# Reading the interface of a helical minibinder against a putative nucleic-acid-binding protein

The starting design was a 76-residue minibinder that laid its second and third helices against a putative nucleic-acid-binding protein from Pseudomonadota.

Target sequence: MISIDTNVLLRYLLADDAVQHAKAKSLIKNKCSVLITDVVLAETVWTLTGKRYNLDKAAVCVVVRGLISDGAFIFENSQVIWSALCDYEEAKAVSGKELDFADSLIVNKSHFVAEDIGSSLSAFYSFDKAVTQLKNAGSL

Starting binder: MEKEIKKLIKELKKEASDPKNPASAQEIMKALLNLEIEIKESNFSPEEYEELKELIKEGFEDLKKVFDDPFKKKNQ

Predicted starting complex, target first:
Amino acid sequence: MISIDTNVLLRYLLADDAVQHAKAKSLIKNKCSVLITDVVLAETVWTLTGKRYNLDKAAVCVVVRGLISDGAFIFENSQVIWSALCDYEEAKAVSGKELDFADSLIVNKSHFVAEDIGSSLSAFYSFDKAVTQLKNAGSL
Amino acid sequence: MEKEIKKLIKELKKEASDPKNPASAQEIMKALLNLEIEIKESNFSPEEYEELKELIKEGFEDLKKVFDDPFKKKNQ
Repeated sequence: MISIDTNVLLRYLLADDAVQHAKAKSLIKNKCSVLITDVVLAETVWTLTGKRYNLDKAAVCVVVRGLISDGAFIFENSQVIWSALCDYEEAKAVSGKELDFADSLIVNKSHFVAEDIGSSLSAFYSFDKAVTQLKNAGSL
Repeated sequence: MEKEIKKLIKELKKEASDPKNPASAQEIMKALLNLEIEIKESNFSPEEYEELKELIKEGFEDLKKVFDDPFKKKNQ
């Protein structure tokens, strides 16, 4: 098993640097079981939807679907990512604020971690009003 | 340049609607992703841009069907 950082994943997805794209593609194709951590996934989505690439939400959701479906990749918990993706796809703006994928992943991961240690997450607190639409989330 | 990009998008859309090879779907996804970025950086007229954007979105919608819920149980 190997792991990659955000820049390697971006070079795999994007053809803007042909040399680095070819290297990233060769690495991922030649290695089975490439780990993408939650931090790398969140940063990748944030970068793709940010000012540099300005990818539409619908398109980046399909990219995440494709990554989950790619047999080369291993995730910390692909079910947490799927739940986060569903929340992100269904999310609506609240008080002019859009939900970020990273926030959706943070809330879904918080629920998983609480349950994994034998508890439950009774509340998630945020200053971001868009987050309040998620399970057990509330404003501060 | 518009004509060539339209042809490529149409070919990718046709391949995206054929879910027989998941590895091909991954390559189509990356191709559509790079085309979406490319058209935003290009000097297309507003009408050309919207037409290309719509074609790319259709390709992503076809891929969404290929990259379905990985946690669905097979139900009979």

On helix 2, the binder's Leu33 sat among target Leu13, Leu14, Leu55 and Val63, with Lys30 and Asn34 making hydrogen bonds nearby. On helix 3, Phe60 and Phe67 lay along the target helix carrying Val62 and Arg65, while Phe71 reached target Trp82.

All structures and outcomes here were computed, with no assay behind them. Each variant was compared with the baseline, the best design up to that point. Mutated residues always belong to the binder.

## Isoleucine in place of Phe67

Following this mutation, the complex was predicted to be far less stable. Phe67 had covered target Val62, Arg65, Gly66 and Ser69, whereas isoleucine reached only Arg65 and Gly66. A glycine leaves room on a helix surface for a flat ring, which the shorter, branched side chain probably could not replace.

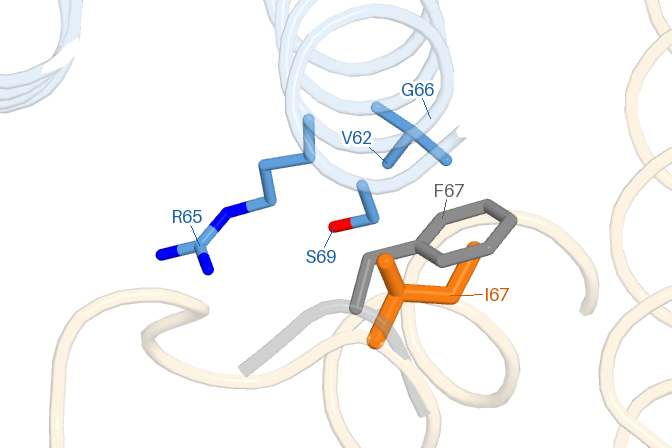
Isoleucine (orange) in place of Phe67 (gray), with target Val62, Arg65, Gly66 and Ser69 (blue). In every panel, a dashed line is a polar contact in that particular model; the description keeps to bonds found in a majority of the models.

## Methionine in place of Lys53, glycine in place of Lys64, glutamate in place of Asp68

For this variant, the modelled interface bound about as well as before. Positions 53 and 68 only grazed the target in either form. Glycine removed Lys64's positive charge from beside target Arg65 but also gave up its packing there, so the effects may have cancelled.

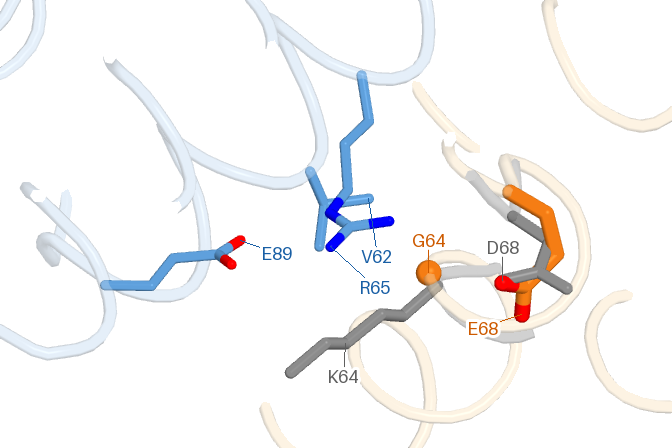
Glycine in place of Lys64 and glutamate in place of Asp68, with target Val62, Arg65 and Glu89.

## Isoleucine in place of Lys30

This variant was predicted to bind about as strongly as the baseline. Isoleucine lost the hydrogen bond to target Tyr12 but still packed against Tyr12 and Leu13, suggesting that lysine's hydrocarbon stem was the useful part.

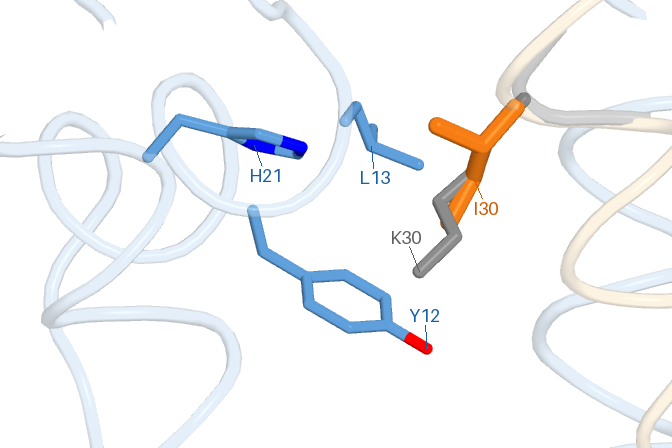
Isoleucine in place of Lys30, with target Tyr12, Leu13 and His21.

## Arginine in place of Leu33

Arginine here was a large predicted setback. The variant could not be placed reliably on the target. Leu33 had occupied a patch of leucines and valine, where a charged group would probably lose its water without finding a partner.

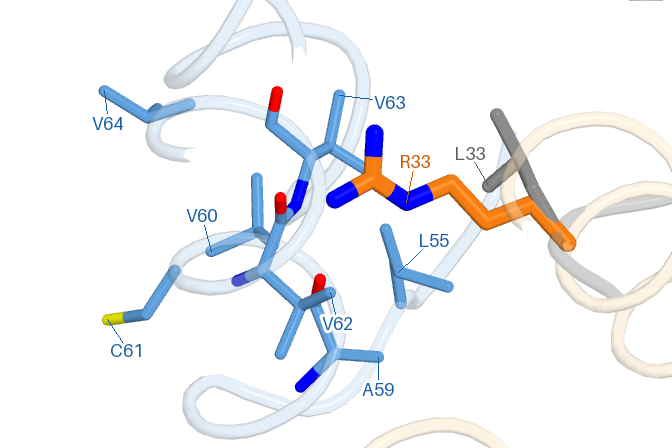
Arginine in place of Leu33, laid onto the earlier pose, with target residues including Leu55, Ala59 and Val63.

## Glycine in place of Pro70

The predicted effect of glycine on binding was positive, and this variant became the baseline. Pro70 had rested against target Ile68 and Trp82, while glycine made no lasting contact. However, the binder's Asp68 now formed a salt bridge with target Arg65 and took over from Asp69 against Trp82. Removing the rigid proline may have let this end of helix 3 settle differently.

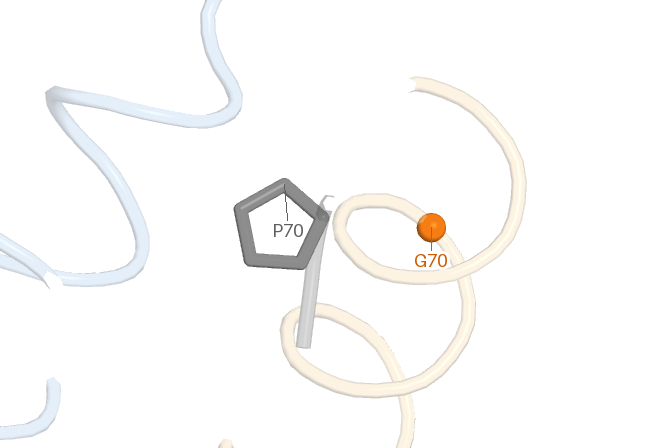
Glycine in place of Pro70, with the old binder laid onto the new pose and no target residue close enough to draw.

## Proline in place of Ile37, threonine in place of Lys72, leucine in place of Lys74

With these mutations, affinity was expected to fall sharply. No dependable pose emerged. Ile37 had packed against target Tyr53, while the lysines only brushed the target. A proline disrupting helix 2 is the likeliest culprit, though it was not tested alone.

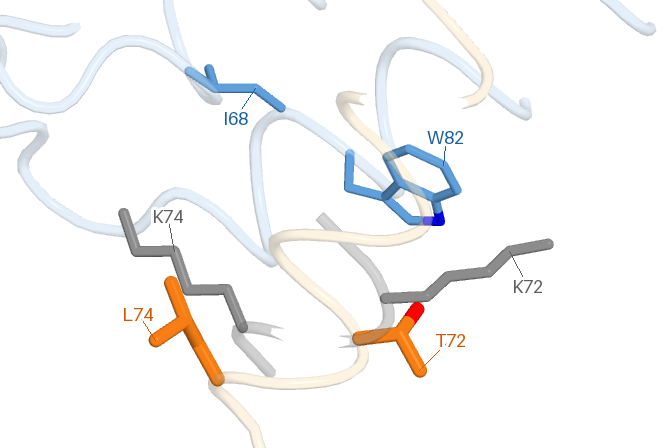
Leucine in place of Lys74 and threonine in place of Lys72, laid onto the earlier pose, with target Ile68 and Trp82.

## Asparagine in place of Leu63, histidine in place of Lys64, glycine in place of Asn75

Following these changes, the computed complex was much less stable. Its pose was too uncertain to read. Previously, Lys64 had lain against target Arg65 and Asn75 had hydrogen-bonded to target Gln79. Leu63 hardly met the target but may have supported the binder's own core. The blame could not be divided.

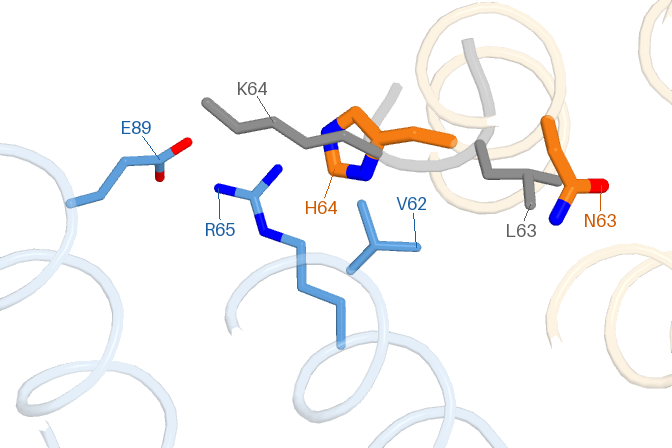
Histidine in place of Lys64 and asparagine in place of Leu63, with target Val62, Arg65 and Glu89.

## Methionine in place of Gln26 and Leu33, tyrosine in place of Phe60

This variant's interface was predicted to bind much like the baseline's. Met33 kept leucine's hydrophobic partners, and Tyr60 still covered target Ala59 and Val62. Met26 traded a hydrogen bond to the backbone of target Gly66 for packing against target Leu67. Unlike arginine, methionine preserved the nonpolar character of position 33.

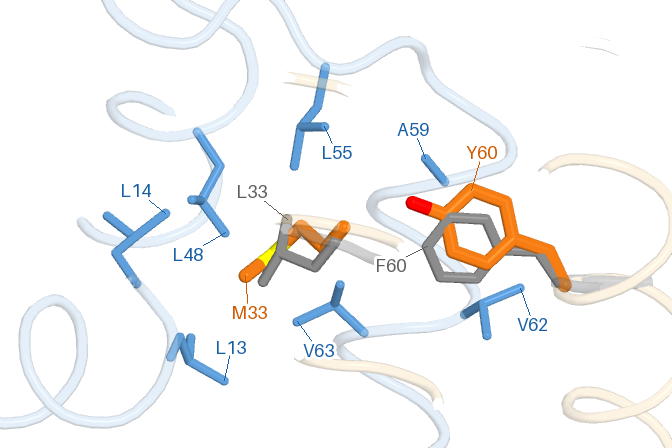
Methionine in place of Leu33 and tyrosine in place of Phe60, with target residues including Leu13, Leu55, Ala59 and Val62.

## Serine in place of Asp68

The serine variant was predicted to bind far more weakly than the baseline. It had no trustworthy pose. Serine is short and uncharged, so it could not reproduce the salt bridge to target Arg65 and offered less surface to target Trp82. Glutamate, tolerated in an earlier combination, had kept the charge.

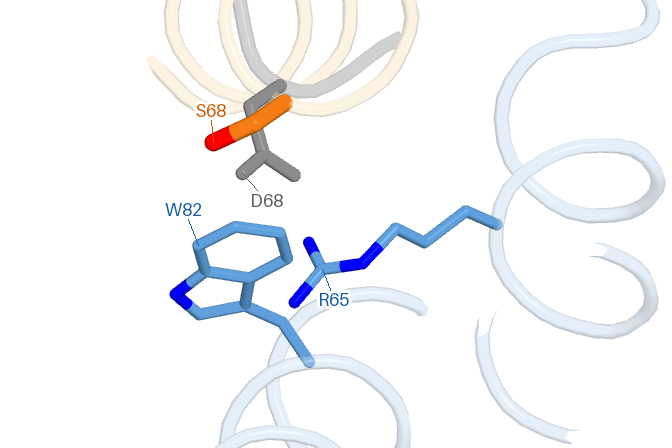
Serine in place of Asp68, with target Arg65 and Trp82.

## Arginine in place of Lys53, valine in place of Phe60, aspartate in place of Lys64

Together, these were a major predicted setback. Arg53 kept the salt bridge to target Asp56. Asp64 gained one with target Arg65, but also sat near the like charge of target Glu89. Val60 shifted from target Ala59 to Ala58 while staying on Val62. The lost ring or the new repulsion could have outweighed the added bridge.

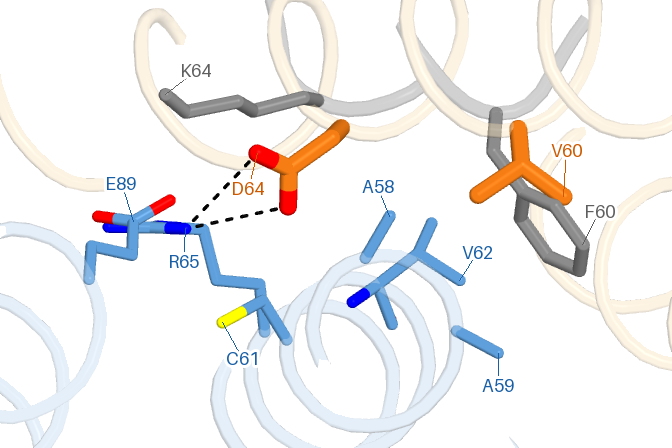
Aspartate in place of Lys64 and valine in place of Phe60, with target residues including Ala58, Val62, Arg65 and Glu89.

## Valine in place of Pro22, methionine in place of Gln26, isoleucine in place of Lys64

The computed effect on binding was positive, and all three mutations joined Gly70 in the baseline. Val22 reached target Ser69 and Asp70, where proline had made no steady contact. Met26 kept glutamine's packing without its hydrogen bond. Ile64 lay against target Val62 and Arg65 with no charge to repel the arginine. More nonpolar contact plausibly helped, but no single mutation can be credited.

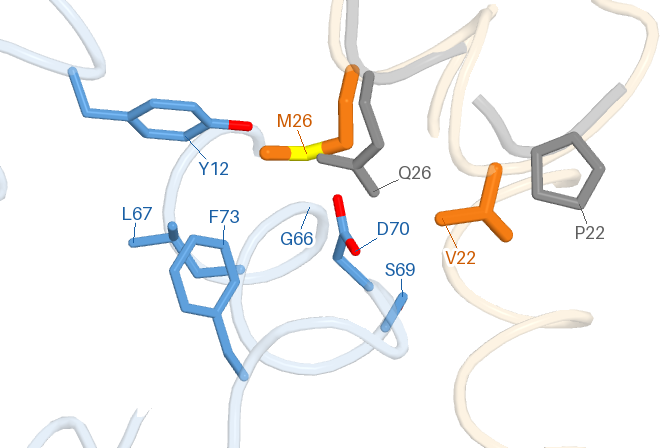
Methionine in place of Gln26 and valine in place of Pro22, with target residues including Gly66, Ser69 and Asp70.

## Tyrosine in place of Glu36

With tyrosine here, affinity was expected to stay put, and the baseline stood. Both side chains packed against target Leu55. Tyrosine removed a negative charge near target Asp56, but that repulsion had apparently cost little.

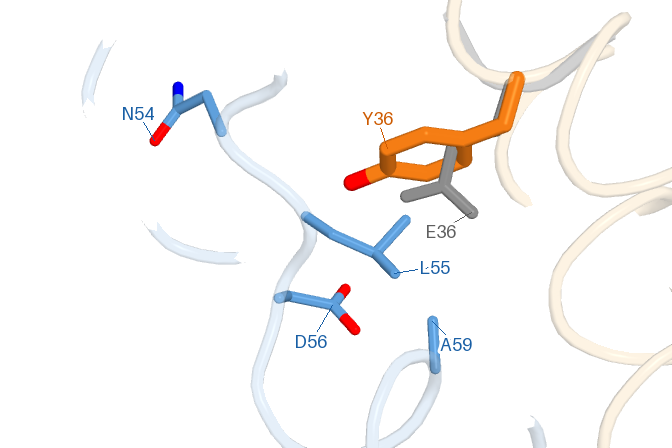
Tyrosine in place of Glu36, with target Asn54, Leu55, Asp56 and Ala59.

## Arginine in place of Glu36, methionine in place of Lys40, leucine in place of Phe71

Following these mutations, the modelled complex was about equally stable. Arg36 only skimmed the target and formed no bridge to its Asp56. Met40 exchanged a hydrogen bond to the backbone of target Asn54 for packing against Tyr53 and Asn54. Leu71 lost target Ser78 and Gln79 but held Ile68, Ser69 and Trp82, perhaps the contacts that mattered more.

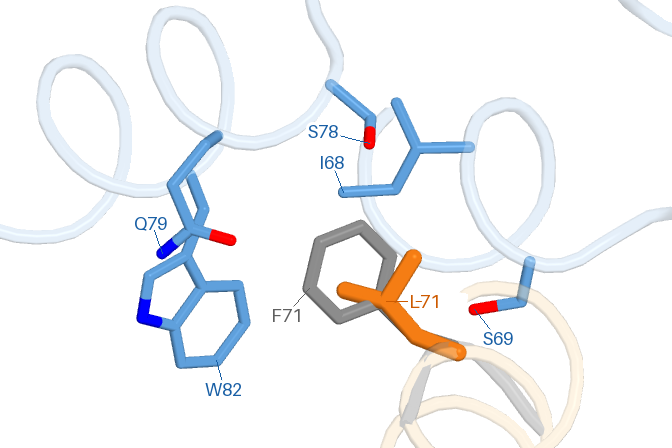
Leucine in place of Phe71, with target Ile68, Ser69, Ser78, Gln79 and Trp82.

## Glutamine in place of Glu41

For the glutamine variant, the interface was predicted to bind essentially no differently. Neither side chain made steady contact with the target.

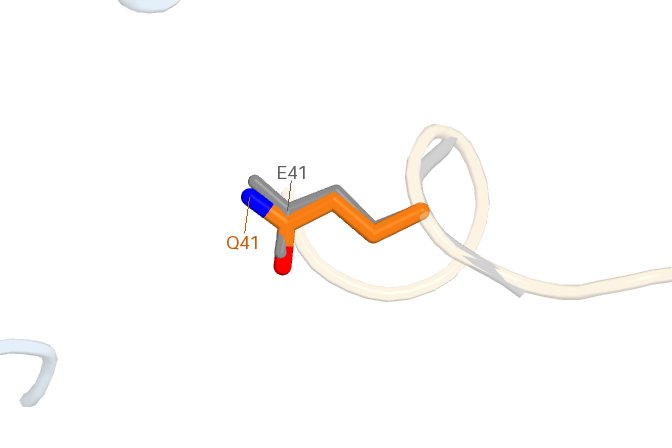
Glutamine in place of Glu41, with no target residue close enough to draw.

## Histidine in place of Phe67

The histidine variant was predicted to bind less strongly than the baseline. It hydrogen-bonded to target Ser69 and stayed on Arg65 and Gly66 but, like isoleucine, lost Val62. A smaller, polar ring seemed unable to match phenylalanine's coverage.

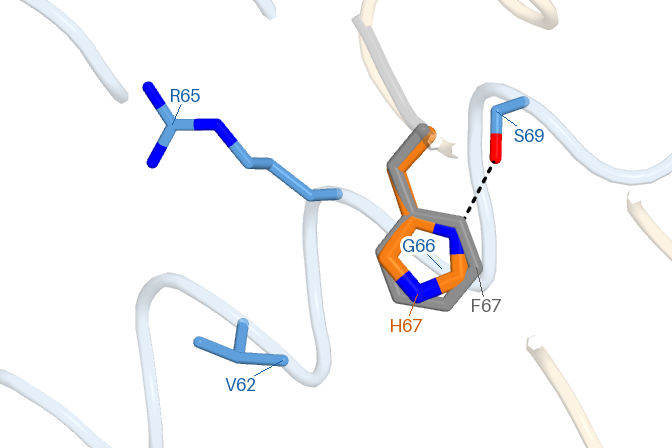
Histidine in place of Phe67, with target Val62, Arg65, Gly66 and Ser69.

## Isoleucine in place of Lys30, on the later baseline

Isoleucine was again a neutral change in the predictions and was not kept. As before, packing against target Tyr12 and Leu13 survived without the hydrogen bond.

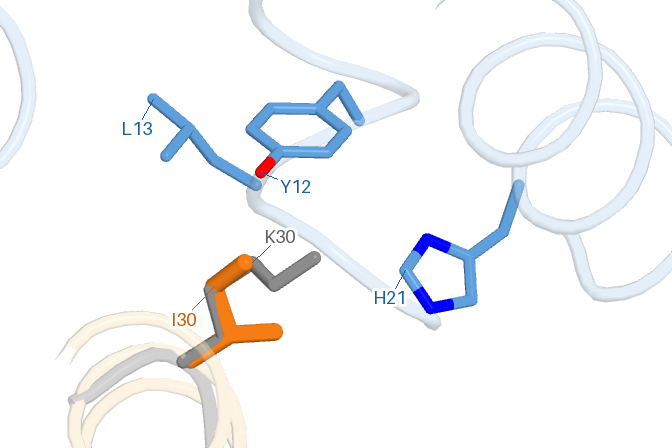
Isoleucine in place of Lys30, with target Tyr12, Leu13 and His21.

## The best design and what this target wants

The best design carried Val22, Met26, Ile64 and Gly70. It had a confidently modelled interface and was predicted to bind far better than the start.

Final binder: MEKEIKKLIKELKKEASDPKNVASAMEIMKALLNLEIEIKESNFSPEEYEELKELIKEGFEDLIKVFDDGFKKKNQ

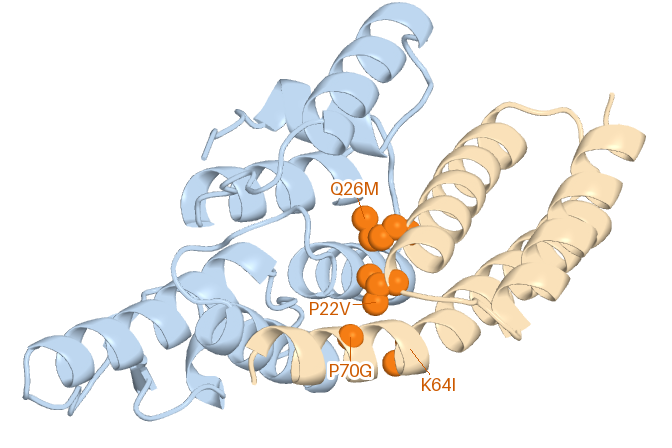
The final complex, with the target pale blue, the binder pale orange and side chains that differ from the start as orange spheres.

The predictions favored a nonpolar side chain at binder position 33 for the target's leucine patch, phenylalanine at 67 spanning target Val62 to Ser69, and an acid at 68 facing target Arg65. They preferred glycine to proline at 70 and, as a group, nonpolar residues at 22, 26 and 64. With less certainty, they supported an aromatic ring at 60 and a hydrophobic residue at 71 against target Trp82.

Positions 30, 36, 40 and 41 tolerated the substitutions tried. The predictions argued against a charge at 33, a smaller side chain at 67, loss of the acid at 68 and, probably, proline in the middle of helix 2.